Q: The surface in question is a patch of strands and neighbouring loops on the target, a T9SS type A sorting domain-containing protein, or perhaps one domain of it. Its sequence is: MRHLLVLFAIFTLSTGAWADPTALPFPVSVGGQQAAMTEQSTNIAYIANPVSSGAAMAVKDVKGQIIVNIFPGDDKGNAKPGAQPFILLFDAGSTKNLSDNMQGKSLPAGWYLANVVGGGNTSRIAFQVK
The binder covering that patch is a nanobody, which starts as: QVQLQESGGGLVQAGGSLRLSCAASGRTSELVLYGWYRQAPGKERELVATISNTGRPNYADSVRGRFTIARDNAKNTVYLQMNSLNPEDTAVYYCNALRVHRATYDVYQYWGQGTQVTVSS

Folding the sequences together gives this model.
Amino acid sequence: MRHLLVLFAIFTLSTGAWADPTALPFPVSVGGQQAAMTEQSTNIAYIANPVSSGAAMAVKDVKGQIIVNIFPGDDKGNAKPGAQPFILLFDAGSTKNLSDNMQGKSLPAGWYLANVVGGGNTSRIAFQVK
Amino acid sequence: QVQLQESGGGLVQAGGSLRLSCAASGRTSELVLYGWYRQAPGKERELVATISNTGRPNYADSVRGRFTIARDNAKNTVYLQMNSLNPEDTAVYYCNALRVHRATYDVYQYWGQGTQVTVSS
Repeated sequence: MRHLLVLFAIFTLSTGAWADPTALPFPVSVGGQQAAMTEQSTNIAYIANPVSSGAAMAVKDVKGQIIVNIFPGDDKGNAKPGAQPFILLFDAGSTKNLSDNMQGKSLPAGWYLANVVGGGNTSRIAFQVK
Repeated sequence: QVQLQESGGGLVQAGGSLRLSCAASGRTSELVLYGWYRQAPGKERELVATISNTGRPNYADSVRGRFTIARDNAKNTVYLQMNSLNPEDTAVYYCNALRVHRATYDVYQYWGQGTQVTVSS
């Protein structure tokens, strides 16, 4: 869960928390490429180039168990309605190949949205499998 | 919104067998992975076995070949058959389930209360 800080407009000193919508709570990489925000996306980071269906996912700056749900989707960060997710389960100090998902199914070529959960936070990324 | 209830633990002699059960209730249609974890005194909780919504099992190396995970979809129940038990298997065993919300894609993790397994020599 992101820290929220809200600032007001008119000379009041009442403040709240703002989350930085352009930053992931923790870095995620797929196939050696680090996911990064784009000008068109403030809450989903992108892997720049297509990856293999066996690409490894890794995380940084987070500890403990990592749980990933991966949905087929499009290049705009939209998950395909009704699609079943692929699940990755691994420890933050290691990596997990997309092909080693708990469902035992290969990811077909196409776009995917992944929600990477760890340390009480979620990093959302999109990537294309070639 | 998912409740998990373990049963089947107890005291067993080395070389014996036990079968653990985990009954799930609530919003079970969105469950994507069931798991068994265990925690021995003074140790970190460790993954033992999982079974996915496609029926694919996965096992920790320490139990492969001795333990079998299976699912009964009609009863929303997951079983852990534990054979050839040894004292190192003594632990509290916890059922775990992952739910993925269909609309938001958030992941929710649910835990049972645990059931004690004690293997005497």
What does each side bring to the contact?

A: Both chains are numbered sequentially from their first residue, not by an antibody scheme. The target offers a greasy strand surface, including Ile67, Phe71, Ile87 and Leu89, with polar Gln65 and Asn69 among it. Beside it lie two loops, one around Ala79 to Pro85 and one from Met102 to Lys105. On the binder, CDR1 places Val32 and Leu33 on the greasy part, CDR2 lies along the Met102 to Lys105 loop, and CDR3 covers the strands with Leu98, Val100, Tyr105 and Val107. Framework Tyr37 hydrogen-bonds to target Gln65. These structures and outcomes are all computed by a prediction model, not measured, so whether any version really binds is unknown.

Q: The starting design is the first incumbent. Trial 1 makes two swaps: leucine 33 to glycine in CDR1 and tyrosine 105 to methionine in CDR3. What happens?

A: The pair is predicted to weaken binding, so the incumbent stays. Leu33 packs against target Leu89 and Met102, while Gly33 only grazes Met102. Tyr105 rests on Phe71 and Ala79, and Met105 keeps Phe71 but loses Ala79. The backbone hydrogen bond from position 105 to Asn69 survives. The binder also shifts on the surface. A likely factor is that glycine has no side chain to fill the greasy spot, though the two swaps can't be separated.

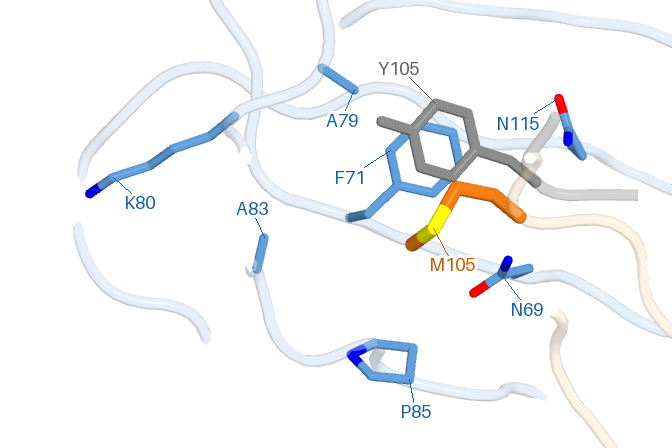
Binder tyrosine 105 to methionine, with the old side chain gray, the new one orange and target residues Asn69, Phe71, Ala79, Lys80, Ala83, Pro85 and Asn115 blue. Each close-up shows one of several predicted models, with close polar atoms joined by dashes; the discussion ignores those that don't recur across predictions.

Q: Trial 2 returns to the starting design, with asparagine 53 to serine in CDR2 and arginine 102 to tryptophan in CDR3. How does that fare?

A: It is expected to reduce affinity greatly, and the incumbent is kept. Asn53 hydrogen-bonds to target Gln103, whereas Arg102 has no steady contact to lose. The model finds no reliable placement for the double variant, so its new contacts can't be read. Serine is shorter than asparagine and may not reach Gln103, but tryptophan 102 could equally be responsible.

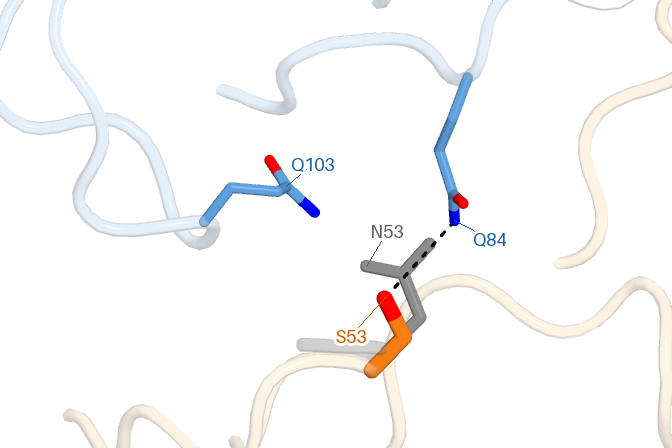
Binder asparagine 53 to serine, shown with target residues Gln84 and Gln103.

Q: Trial 3 puts two other swaps on the same incumbent: serine 52 to tyrosine in CDR2 and aspartate 106 to histidine in CDR3. What is the outcome?

A: A large predicted loss, which leaves the incumbent in place. Ser52 sits against Met102 and Gln103, and its side chain hydrogen-bonds to the backbone of Met102. Asp106 makes no steady contact. With both changed, the model no longer settles on a trustworthy arrangement. Tyrosine is far bulkier than serine and may not fit so close to the loop, although histidine 106 is not ruled out.

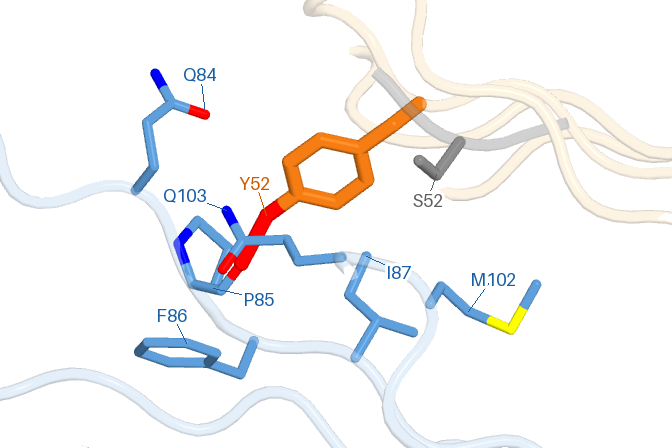
Binder serine 52 to tyrosine, shown with target residues Gln84, Pro85, Phe86, Ile87, Met102 and Gln103.

Q: In trial 4, the incumbent receives threonine 54 to leucine in CDR2 and tyrosine 105 to valine in CDR3. Does the interface hold?

A: It holds a pose, but the pair is predicted to impair binding severely, and the incumbent stands. Thr54 both packs on Gln103 and hydrogen-bonds to its backbone; Leu54 only packs. Val105 still touches Phe71 but gives up Ala79, and its backbone now bonds to Asn115 instead of Asn69. Leucine's side chain can't form hydrogen bonds, and valine lacks tyrosine's broad ring, so either swap could contribute.

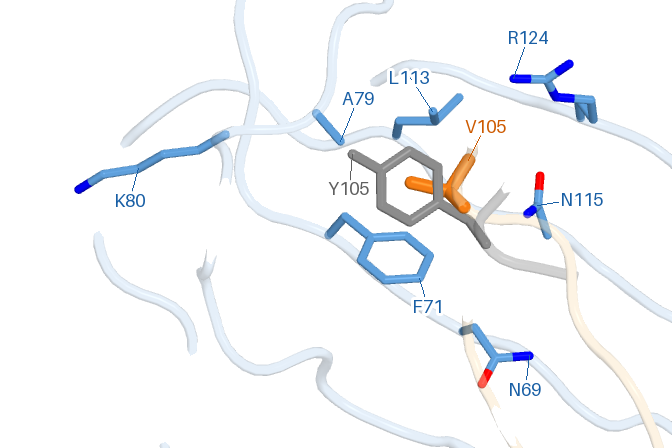
Binder tyrosine 105 to valine, shown with target residues Asn69, Phe71, Ala79, Lys80, Leu113, Asn115 and Arg124.

Q: Trial 5 tries serine 52 to lysine in CDR2, along with glutamine 109 to glycine near the end of CDR3. What do the predictions say?

A: Binding is predicted to weaken a great deal, so nothing carries forward. Ser52 has the contacts with Met102 and Gln103 already described, while Gln109 makes only faint contact with Gln65 and Ile67. No dependable pose emerges for the variant. As with tyrosine, lysine is much larger than serine, which may be the trouble at position 52, but the glycine swap clouds the reading.

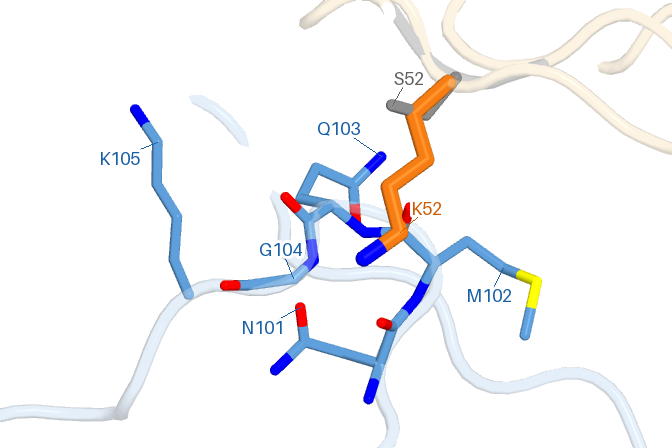
Binder serine 52 to lysine, laid onto the earlier design's pose, with target residues Asn101, Met102, Gln103, Gly104 and Lys105.

Q: Trial 6 introduces two acids: arginine 56 to glutamate in CDR2 and tyrosine 105 to aspartate in CDR3. Where does that lead?

A: To a much lower predicted affinity; the incumbent remains. Arg56 lies along target Gln103 and Gly104, and Tyr105 covers Phe71 and Ala79. Neither replacement has contacts that can be trusted, because the model is unsure where the binder sits. A small charged aspartate is probably a poor substitute for an aromatic ring over Phe71. What glutamate 56 adds to the loss is unknown.

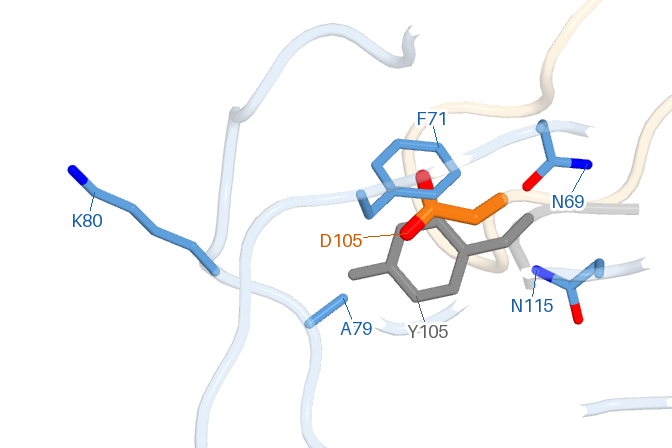
Binder tyrosine 105 to aspartate, laid onto the earlier design's pose, with target residues Asn69, Phe71, Ala79, Lys80 and Asn115.

Q: Trial 7 pairs asparagine 53 to serine again, this time with leucine 98 to tryptophan in CDR3. And the result?

A: The incumbent survives, since this pair is predicted to weaken binding by a wide margin. Asn53 would give up its hydrogen bond to Gln103 if serine can't reach. Leu98 packs on Ile67 in the strands, and tryptophan, though also greasy, is considerably larger and may be too big for that spot. The model offers no firm pose, so the blame can't be divided.

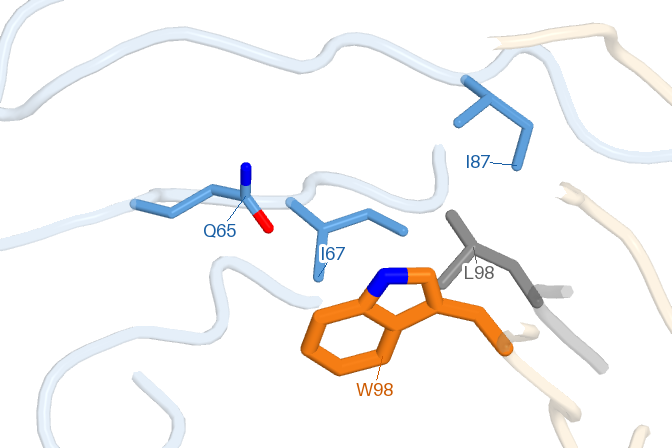
Binder leucine 98 to tryptophan, shown with target residues Gln65, Ile67 and Ile87.

Q: Trial 8 combines asparagine 58 to aspartate in CDR2 with tyrosine 105 to isoleucine in CDR3. How does the incumbent compare?

A: The incumbent is far ahead, as the pair is expected to reduce affinity sharply. Asn58 only brushes Met102, while Tyr105 has its packing on Phe71 and Ala79 and its backbone bond to Asn69. The variant's position is too uncertain to show what replaces them. Isoleucine is greasy but not aromatic, so grease alone may not stand in for the ring. Aspartate 58 could also matter.

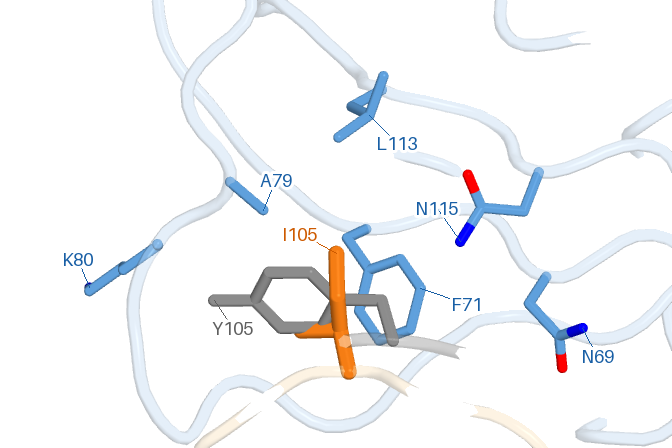
Binder tyrosine 105 to isoleucine, shown with target residues Asn69, Phe71, Ala79, Lys80, Leu113 and Asn115.

Q: Trial 9 changes threonine 54 to asparagine in CDR2 and glutamine 109 to phenylalanine in CDR3. Is asparagine, another polar residue, tolerated?

A: Not in this pairing, which brings a large predicted loss and leaves the incumbent unchanged. Thr54 packs on Gln103 and bonds to its backbone; Gln109 has only its light touch on Gln65 and Ile67. The model reaches no secure pose. Asparagine can form hydrogen bonds too, so polarity alone doesn't explain the result, and the contacts don't show which swap does the damage.

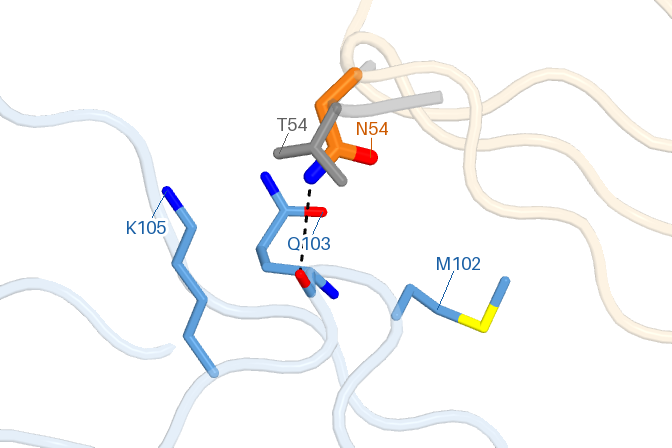
Binder threonine 54 to asparagine, shown with target residues Met102, Gln103 and Lys105.

Q: Trial 10 stays within CDR2: threonine 50 to serine and threonine 54 to valine. What follows?

A: The incumbent stays, because the two swaps together are predicted to impair binding. Position 50 grazes Leu89 and Met102 both before and after. Val54 still packs on Gln103 but no longer hydrogen-bonds to its backbone, which fits valine's lack of a polar group. Elsewhere, Leu98 loses Ile67 and Val100 loses Asn69, so the change is not confined to CDR2.

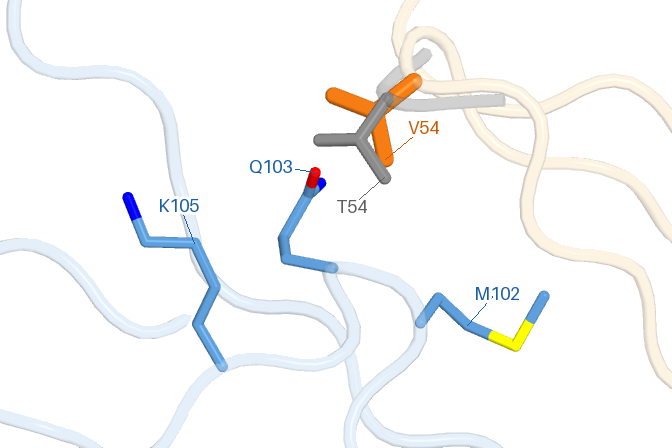
Binder threonine 54 to valine, shown with target residues Met102, Gln103 and Lys105.

Q: Trial 11 also works in CDR2, with serine 52 to asparagine and arginine 56 to lysine. What do these milder swaps do?

A: They are predicted to weaken binding heavily, and neither is kept. Ser52 contacts Met102 and Gln103; Arg56 packs on Gln103 and Gly104. Lysine preserves arginine's positive charge, so charge alone doesn't secure position 56. Asparagine is larger than serine, which may again count against it, but without a confident pose the contacts can't settle the matter.

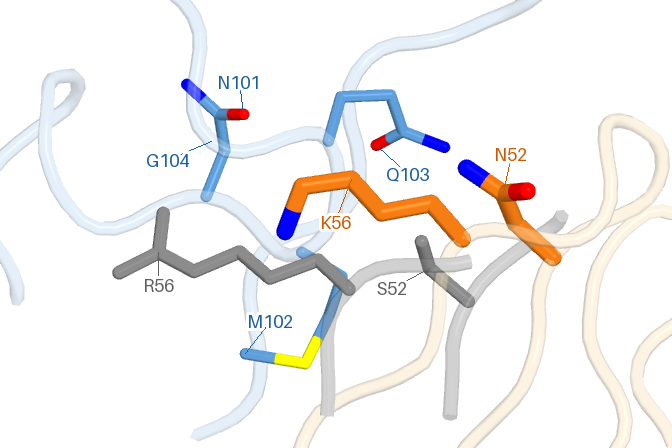
Binder arginine 56 to lysine and serine 52 to asparagine, shown with target residues Asn101, Met102, Gln103 and Gly104.

Q: Trial 12 keeps arginine 56 to lysine but joins it to threonine 50 to aspartate. Does the new partner change the picture?

A: No, binding is again predicted to be much weaker, and the incumbent holds. Thr50 sits close to greasy Leu89 and Met102 without firmly touching either. A charged aspartate is likely to be unwelcome beside them. The model can't place this variant reliably, so the share due to lysine 56 stays open.

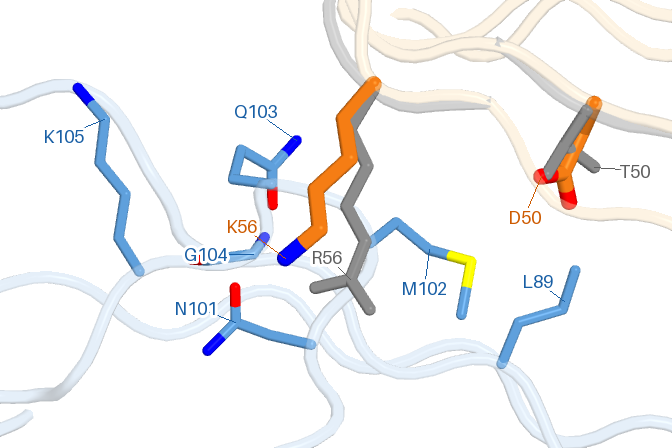
Binder arginine 56 to lysine and threonine 50 to aspartate, laid onto the earlier design's pose, with target residues Leu89, Asn101, Met102, Gln103, Gly104 and Lys105.

Q: Trial 13 takes serine 52 to histidine in CDR2 and threonine 104 to glutamine in CDR3. What becomes of the loop contacts?

A: Several disappear, and the pair is expected to reduce affinity substantially, so the incumbent stays. His52 still packs on Met102 and Gln103 but loses serine's hydrogen bond to the Met102 backbone. Asn53 and Thr54 lose their bonds to Gln103 as well. Position 104 has no steady contact either way. The bulkier histidine may be disturbing its neighbours in CDR2.

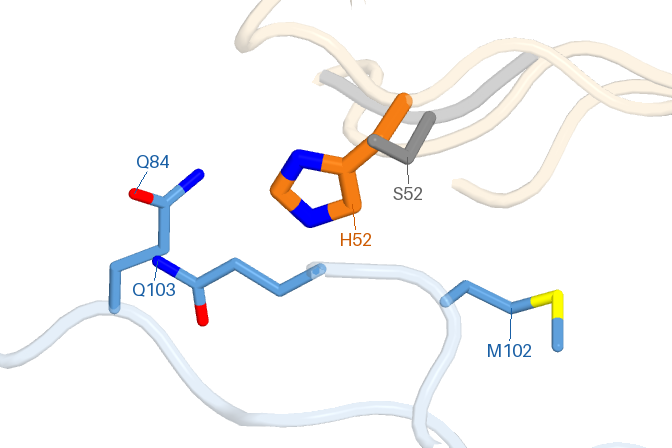
Binder serine 52 to histidine, shown with target residues Gln84, Met102 and Gln103.

Q: Trial 14 revisits two CDR2 positions, with serine 52 to alanine and arginine 56 to histidine. What is predicted?

A: A gain: the pair is predicted to strengthen binding and becomes the new incumbent. Ala52 keeps its packing on Gln103 but drops Met102 and the backbone bond there. His56 packs on Gln103 and Gly104, just as arginine does. Alanine is the only replacement tried at 52 that is no larger than serine, which may help. Still, the contacts don't really explain the improvement, and the swaps are untested apart.

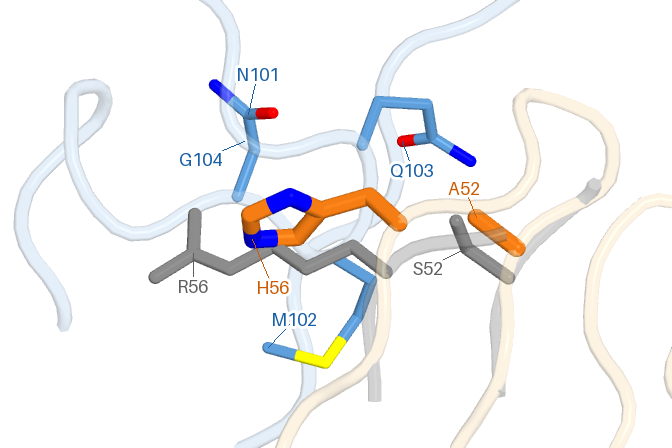
Binder arginine 56 to histidine and serine 52 to alanine, shown with target residues Asn101, Met102, Gln103 and Gly104.

Q: Trial 15 builds on that new incumbent, with leucine 33 to phenylalanine in CDR1 and asparagine 58 to aspartate in CDR2. How does it do?

A: Poorly: a large predicted loss, so Ala52 and His56 carry on without these swaps. Leu33 packs on Leu89 and Met102, and in this incumbent the Asn58 side chain hydrogen-bonds to the Met102 backbone. The variant has no well-defined pose. Phenylalanine is greasy but bigger than leucine and may crowd the site, while aspartate adds a negative charge; the two effects can't be told apart.

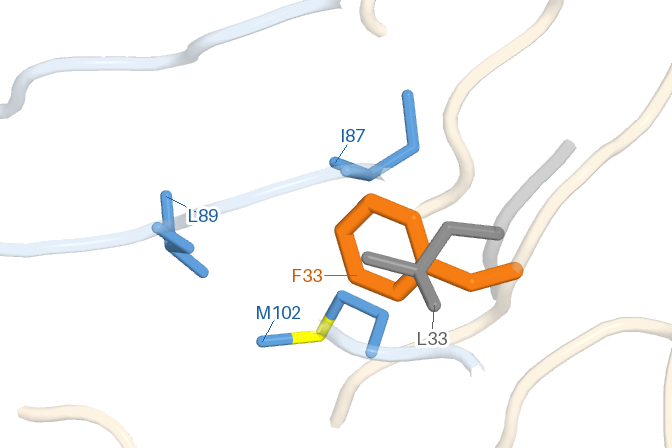
Binder leucine 33 to phenylalanine, shown with target residues Ile87, Leu89 and Met102.

Q: Trial 16 makes two conservative swaps on the same incumbent: leucine 31 to valine in CDR1 and valine 107 to leucine in CDR3. What comes of them?

A: They are predicted to improve binding, and the result is the next incumbent. Position 31 has no steady contact before or after. Val107 packs on Ile67 and Val117, while Leu107 keeps only Ile67. The more telling change is nearby, where the Tyr105 side chain gains hydrogen bonds to the backbones of Lys80 and Gly82. Those may underlie the gain, though how the swaps produce them is unclear.

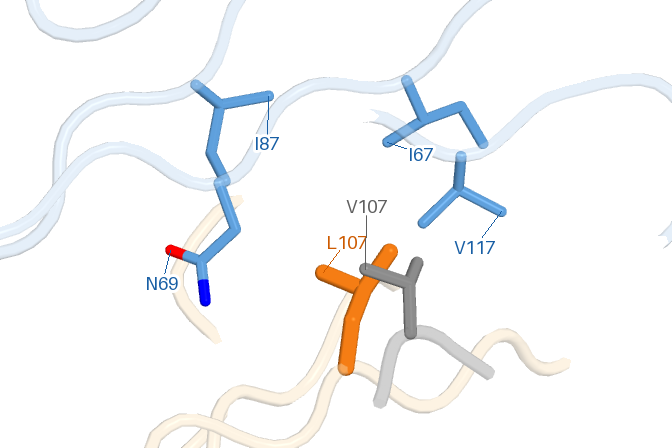
Binder valine 107 to leucine, shown with target residues Ile67, Asn69, Ile87 and Val117.

Q: Trial 17, the last, tests asparagine 53 to serine and tyrosine 105 to arginine on this incumbent. What is the verdict?

A: The pair is predicted to weaken binding, so the incumbent is unchanged. Ser53 has no steady contact where Asn53 bonds to Gln103. Arg105 keeps Phe71, Ala79 and the backbone bond to Asn69, but loses Pro85 and the side-chain bonds to the backbones of Lys80, Gly82 and Ala83. Thr54 also lets go of Gln103. Arginine is polar but has no aromatic ring, which probably makes it a poor replacement.

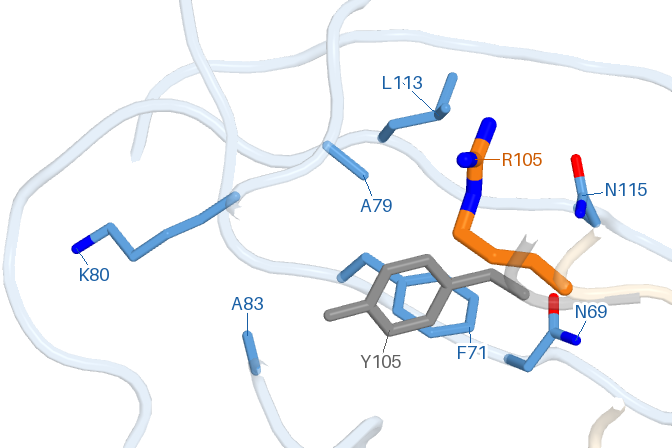
Binder tyrosine 105 to arginine, shown with target residues Asn69, Phe71, Ala79, Lys80, Ala83, Leu113 and Asn115.

Q: Which design finishes as the best, and how does it compare with the start?

A: It is the incumbent from trial 16, carrying valine 31, alanine 52, histidine 56 and leucine 107. Its affinity is predicted to be far better than that of the starting design. The full sequence is: QVQLQESGGGLVQAGGSLRLSCAASGRTSEVVLYGWYRQAPGKERELVATIANTGHPNYADSVRGRFTIARDNAKNTVYLQMNSLNPEDTAVYYCNALRVHRATYDLYQYWGQGTQVTVSS

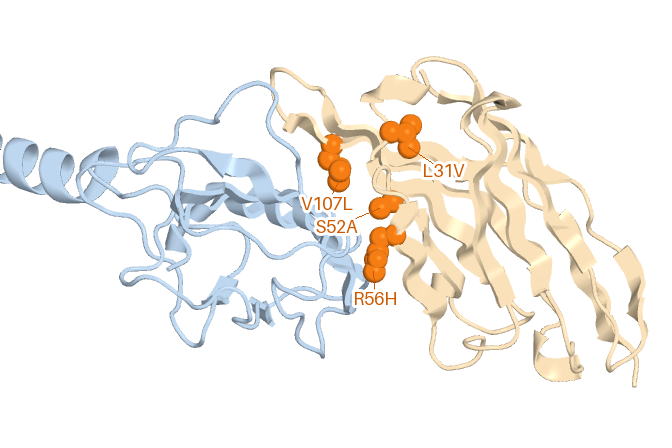
The whole final complex, with the target pale blue, the binder pale orange and the side chains that differ from the start as orange spheres.

Q: What, then, does this target want from a binder?

A: The predictions favor an aromatic, hydrogen-bonding side chain at 105: tyrosine covers Phe71 and Ala79 and can reach the Lys80 to Ala83 backbone. Methionine, valine, aspartate, isoleucine and arginine all come out worse there, though always with a partner swap.

Along the Met102 to Lys105 loop, they favor keeping Asn53 and Thr54, which bond to Gln103. Serine at 53, and leucine, asparagine or valine at 54, appear only in weaker designs. Position 52 seems to want something small: tyrosine, lysine, asparagine and histidine all accompany large losses, while alanine belongs to a gain. That gain is shared with histidine 56, whereas glutamate and lysine at 56 appear only in losing pairs. Aspartate is best avoided at 50 and 58, again with the caveat of paired swaps.

On the greasy strands, medium-sized side chains look best. Leu33 covers Leu89 and Met102, where glycine leaves a gap and phenylalanine may be too large. Leu98 suits Ile67 better than tryptophan seems to, and leucine is favored at 107, although its gain came together with valine 31.